Q: The target is UDP-4-amino-4,6-dideoxy-N-acetyl-beta-L-altrosamine N-acetyltransferase from Helicobacter.

Its sequence: MKKNYSYKNIQAIDFTNLNDGEKLLVLEFRNHPNTALWMYSTFISLKTHLQFIEDLKNSPNHRYFLFKEEGVYLGVGSITKINFFHKHGYLGIYKNPFLKNGGETILKALEFIAFEEFQLHSLHLEVMENNFKAIAFYEKNHYELEGRLKGFISKDKEFIDVLLYYKDKKGYNDQSLLKL

The starting minibinder: MSSFDDDDEDDDLLILILEALMFAMIKAFRNGNGEEGIKAVLELAEKVDPEIKRWLEQFYEALKYIYENADDDDDD

A: Every structure and binding outcome here comes from prediction rather than measurement.

Q: If the L56V variant is made, does it lose grip on the target?

A: No, its predicted grip tightens, and it becomes the parent, the design that further changes build on. Leu56, in the binder's third helix, only grazes target Leu24, and Val56 has no lasting contact. Binder Asp71 gains packing against target Leu99, but the contacts don't clearly explain the improvement.

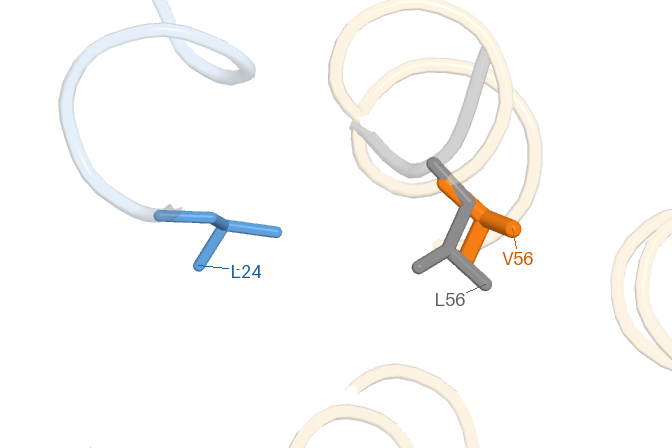
L56V beside target Leu24, with the old side chain gray, the new one orange and the target's residues blue. Dashes in these pictures mark polar contacts in a single prediction; the text goes by what most predictions agree on, which may be fewer bonds.

Q: True or false: with W55L, the binder no longer binds as well as the parent.

A: True, it is predicted to bind far less well. Binder Trp55, in helix 3, hydrogen-bonds to target Asp20 and rests against Asp20, Lys23, Leu24 and Leu50. With leucine, no reliable bound arrangement emerges, probably because it cannot cover the same surface as the broad indole ring. Trp55 stays.

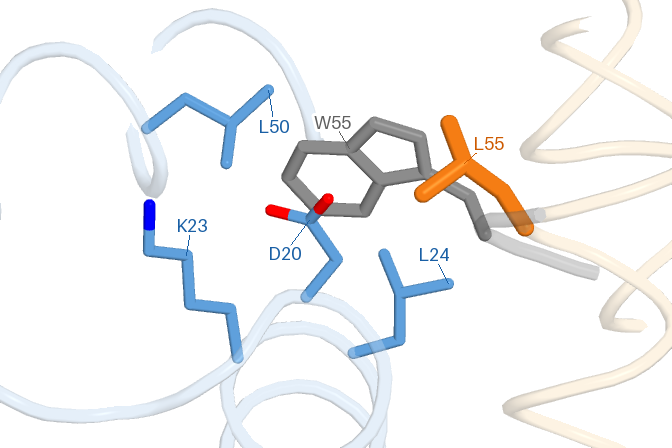
W55L with target Asp20, Lys23, Leu24 and Leu50.

Q: Would you call the L18Y variant a stronger or weaker binder?

A: Much weaker, by prediction. Leu18, in the binder's first helix, meets target Leu46, while the tyrosine variant cannot be placed with confidence. A larger ring with a polar tip may fit this hydrophobic contact poorly, and the change is dropped.

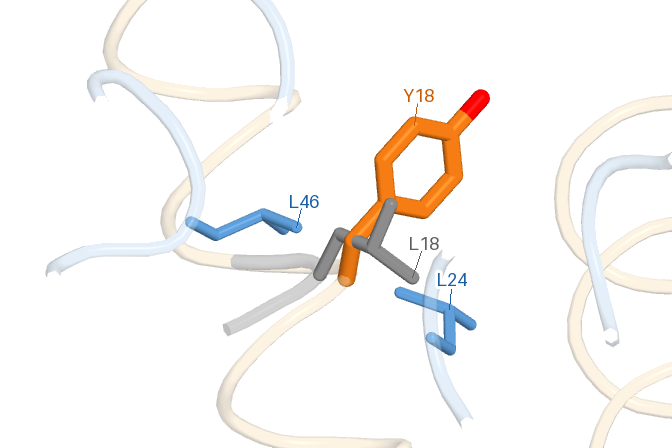
L18Y with target Leu24 and Leu46.

Q: What is the expected effect of D76N on binding?

A: Essentially none is expected, so the parent stands. Neither aspartate nor asparagine at the binder's C-terminus holds on to the target. The salt bridge from binder Asp73 to target Lys100 disappears at no evident cost.

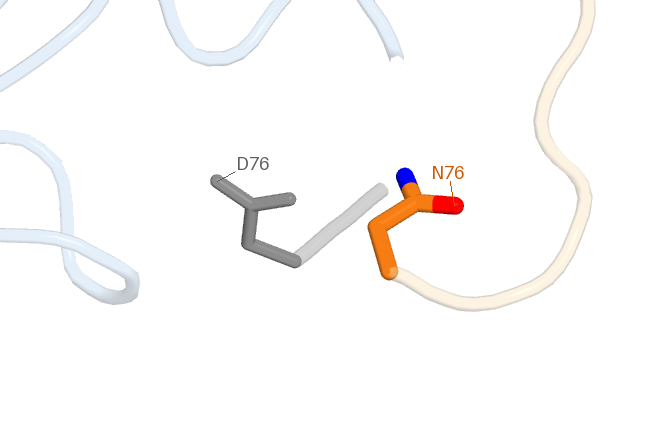
D76N, with the old binder laid onto the new pose and no target residue near enough to draw.

Q: Does E19L damage the interface?

A: Yes, predicted binding suffers badly. Binder Glu19, in helix 1, lies against target Leu46 and hydrogen-bonds to its backbone. A leucine side chain cannot make that bond, which may be why the variant finds no convincing position on the target. Glu19 is kept.

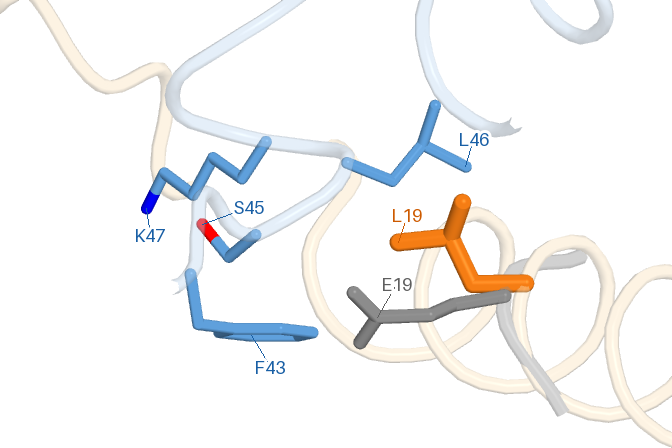
E19L laid onto the parent's pose, with target Phe43, Ser45, Leu46 and Lys47.

Q: Does the binder lose grip with I15L?

A: Yes, its modelled grip loosens, so Ile15 stays. Either side chain at this helix 1 position touches target Leu46 and Lys47. Far along the binder, Asp71 and Asp73 lose their contacts with target Lys100. The different branching may shift how the binder sits, though the local contacts show no cause.

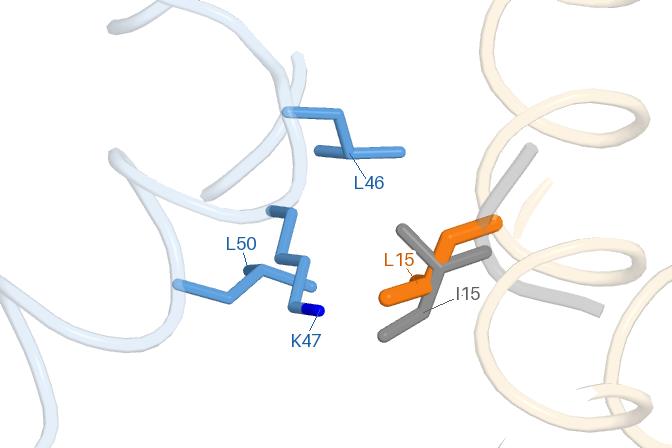
I15L with target Leu46, Lys47 and Leu50.

Q: True or false: D5L leaves the binder weaker than the parent.

A: False; it is predicted to bind about as well. Asp5, in the binder's N-terminal loop, sits against the like-charged target Glu54. Leucine removes that repulsion and touches target Leu50 as well as Glu54, while binder Asp73 loses its salt bridge to target Lys100. With no net benefit, the parent is unchanged.

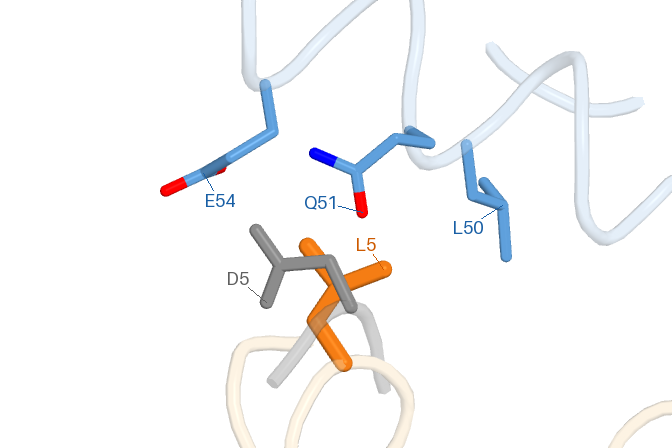
D5L with target Leu50, Gln51 and Glu54.

Q: Is the binder stronger or weaker with F59D?

A: Far weaker in the prediction. Binder Phe59, in helix 3, lies on target Leu24 and Leu25, and with aspartate no trustworthy complex forms. Replacing an aromatic ring with a charge beside these leucines probably sacrifices packing and adds a cost for shedding water. Phe59 remains.

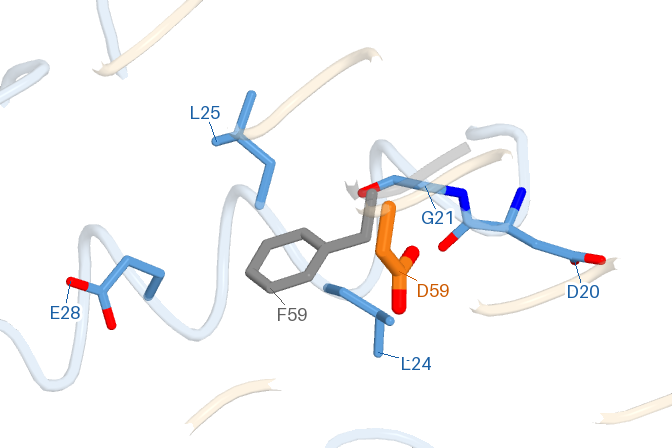
F59D laid onto the parent's pose, with target Asp20, Gly21, Leu24, Leu25 and Glu28.

Q: What should A62V do to binding?

A: It is expected to enhance binding, and this step gives the new parent. Binder Ala62, in helix 3, reaches only target Leu25, whereas valine also reaches Gly21 and Tyr73, plausibly filling spare room. Binder Tyr65 gains contact with target Tyr73 too. The gain comes even though binder Trp55 loses its hydrogen bond to target Asp20 and binder Phe59 leaves target Leu25.

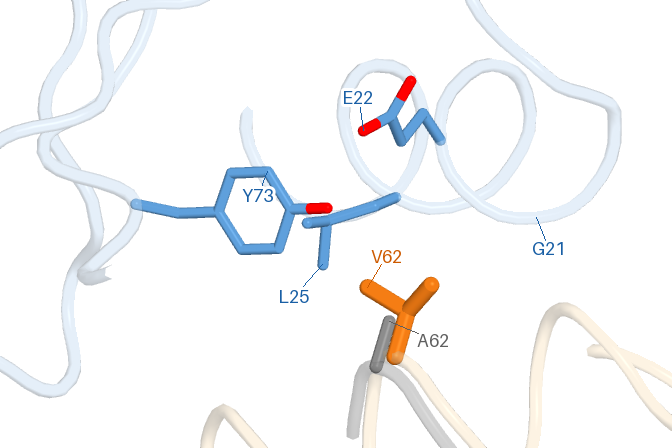
A62V with target Gly21, Glu22, Leu25 and Tyr73.

Q: Can you tell me whether E19M harms the interface?

A: Yes, binding is predicted to suffer greatly, and the change is discarded. Binder Glu19's packing and backbone hydrogen bond at target Leu46 give way to an uncertain placement of the whole binder. Flexible methionine fares like leucine, which suggests that this helix 1 site needs the carboxylate's hydrogen bond.

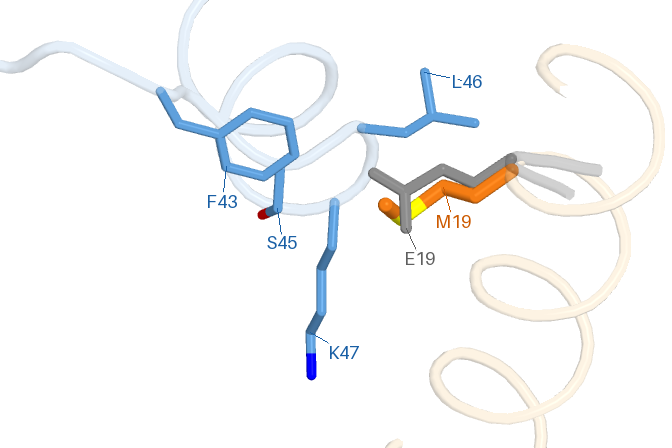
E19M laid onto the parent's pose, with target Phe43, Ser45, Leu46 and Lys47.

Q: Would Y65W loosen the binder's grip?

A: Yes, its computed grip loosens. In the parent, Tyr65 of helix 3 nestles against target Gly71 and Tyr73 and hydrogen-bonds to the Gly71 backbone. Tryptophan merely brushes Gly71. It lacks the hydroxyl and may be too bulky to settle there, so Tyr65 stays.

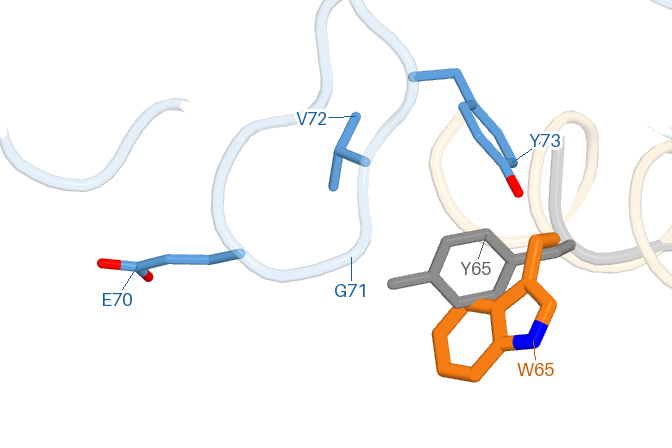
Y65W with target Glu70, Gly71, Val72 and Tyr73.

Q: True or false: with D71W, binding falls short of the parent's.

A: True, predicted binding is weaker. Asp71, in the binder's C-terminal loop, makes a backbone-to-backbone hydrogen bond with target Phe98, leans on Leu99 and Lys100, and hydrogen-bonds to the Lys100 backbone. Tryptophan keeps none of this, and binder Tyr65 slips off target Tyr73. A small polar residue seems to suit this target loop, and Asp71 is retained.

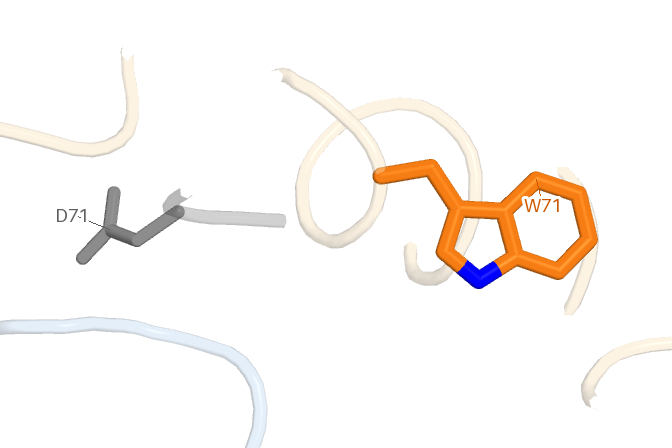
D71W, with the old binder laid onto the new pose and no target residue near enough to draw.

Q: Does N69F make a stronger or weaker binder?

A: Weaker, as modelled, so it is not carried forward. Binder Asn69, at the end of helix 3, lightly touches target Val72 and Leu99, and phenylalanine only skims Leu99. Binder Phe59 regains target Leu25, but binder Tyr65 loses target Tyr73. The ring apparently finds no pocket to fill.

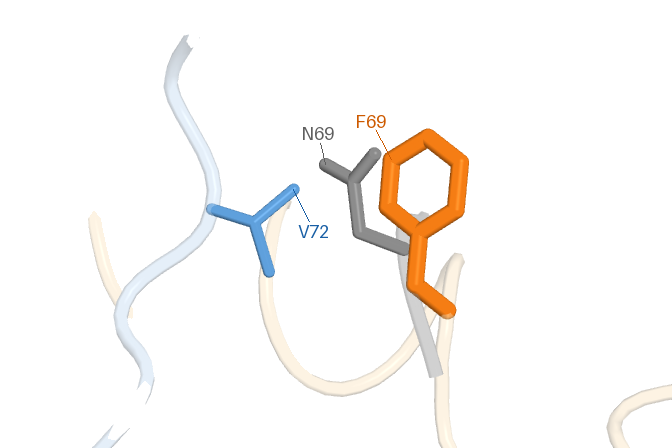
N69F with target Val72.

Q: What effect do you expect from I66V?

A: It is expected to improve binding, and the variant becomes the parent. Binder Ile66, in helix 3, contacts target Leu25, Phe29, Tyr73 and Phe98, and valine keeps all but Tyr73. Meanwhile binder Phe59 returns to target Leu25, and binder Asn69 settles against target Val72. Trimming the side chain may let the helix seat more snugly.

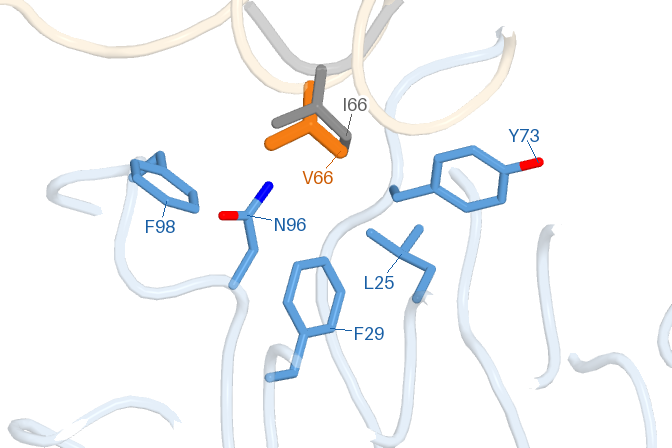
I66V with target Leu25, Phe29, Tyr73, Asn96 and Phe98.

Q: Is the interface damaged by D73E?

A: No, predicted binding holds about level, and the parent stays. Asp73, in the binder's tail, forms a salt bridge with target Lys100, while the longer glutamate has no persistent contact. Again, that bridge appears to contribute little.

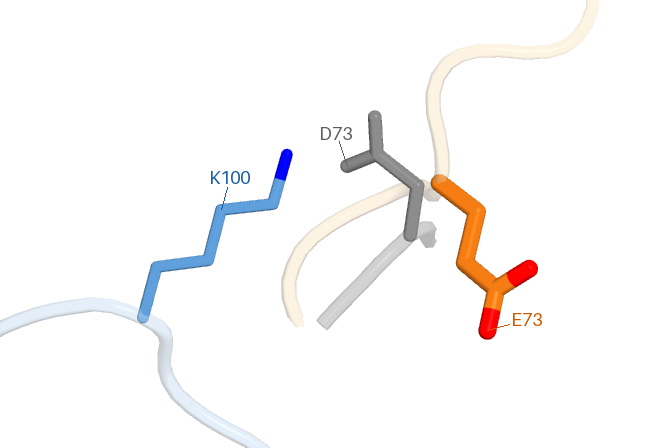
D73E with target Lys100.

Q: If V66Y is made, does the binder lose grip?

A: Yes, its predicted grip loosens sharply, so Val66 is kept. Valine sits against target Leu25, Phe29 and Phe98. Tyrosine leaves Leu25 and Phe29, lying instead on Tyr73, Phe98 and Leu99 and hydrogen-bonding to the Tyr73 backbone. Binder Trp55 and Tyr65 gain contacts, but binder Val62, Asn69 and Asp71 lose theirs with target Gly21, Val72 and Phe98, respectively. The ring is probably too large for valine's niche.

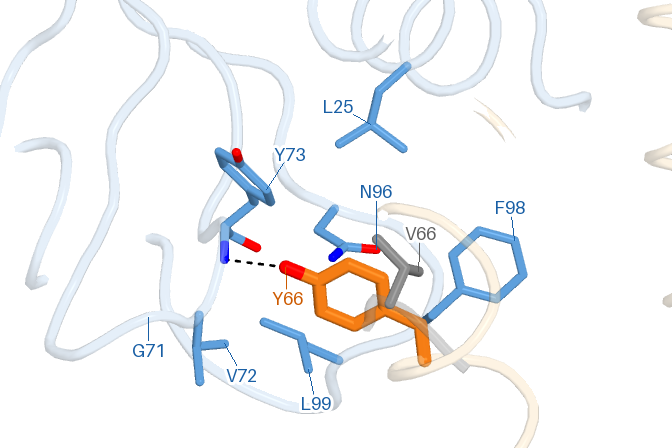
V66Y with target residues including Leu25, Tyr73, Phe98 and Leu99.

Q: True or false: the A70Y variant binds less well than the parent.

A: True, and by a wide predicted margin, so Ala70 stays. This binder residue, just past helix 3, is in faint contact with target Phe98 and Leu99. Tyrosine presses on Phe98, but binder Val66 loses that partner, and binder Asp71 loses its backbone bond to Phe98 and its contact with Leu99. The added bulk seems to crowd out its neighbours.

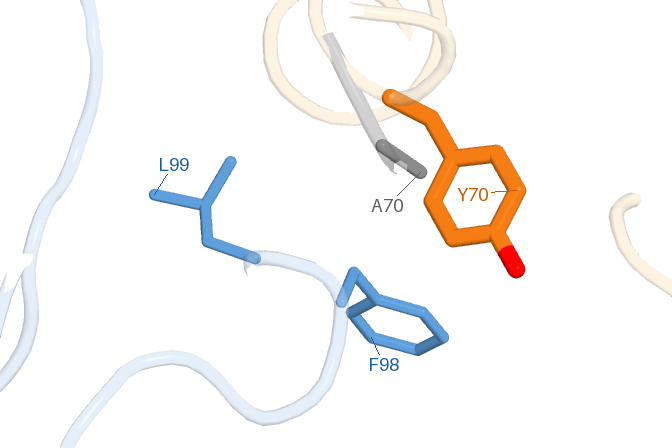
A70Y with target Phe98 and Leu99.

Q: Which design comes out best overall?

A: The one with L56V/A62V/I66V. It is predicted to bind far better than the start, with a confidently modelled interface.

Its sequence: MSSFDDDDEDDDLLILILEALMFAMIKAFRNGNGEEGIKAVLELAEKVDPEIKRWVEQFYEVLKYVYENADDDDDD

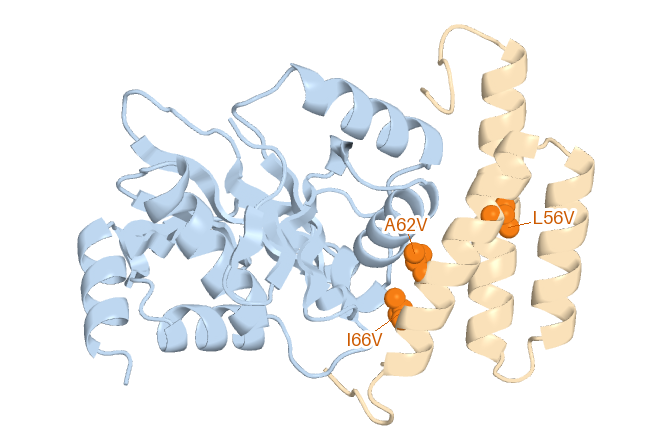
The whole final complex, with the target pale blue, the binder pale orange and the side chains changed by L56V/A62V/I66V as orange spheres.

Q: What does this target want from a binder?

A: The predictions favor closely fitted hydrophobic packing, edged by hydrogen bonds to the target's backbone. On binder helix 1, that means Ile15 and Leu18 against target Leu46, with Glu19 bonding to its backbone. On helix 3, they favor aromatic Trp55 and Phe59 over the target surface around Leu24, compact valines at 62 and 66 around target Leu25, and valine at 56, despite its lack of steady contact. Tyrosine is preferred to tryptophan at binder position 65, and small residues, Asn69, Ala70 and Asp71, suit the approach to the target's Phe98 to Lys100 loop.

Binder Asp12, Arg30 and Arg54 form salt bridges with target Lys47, Glu28 and Asp20, respectively, though no step tests their worth, and the changes near the binder's ends make little predicted difference. The predictions argue against hydrophobic replacements for binder Glu19, leucine at 15 or 55, an acidic residue at 59, and bulky rings at 18, 66 and 69 through 71.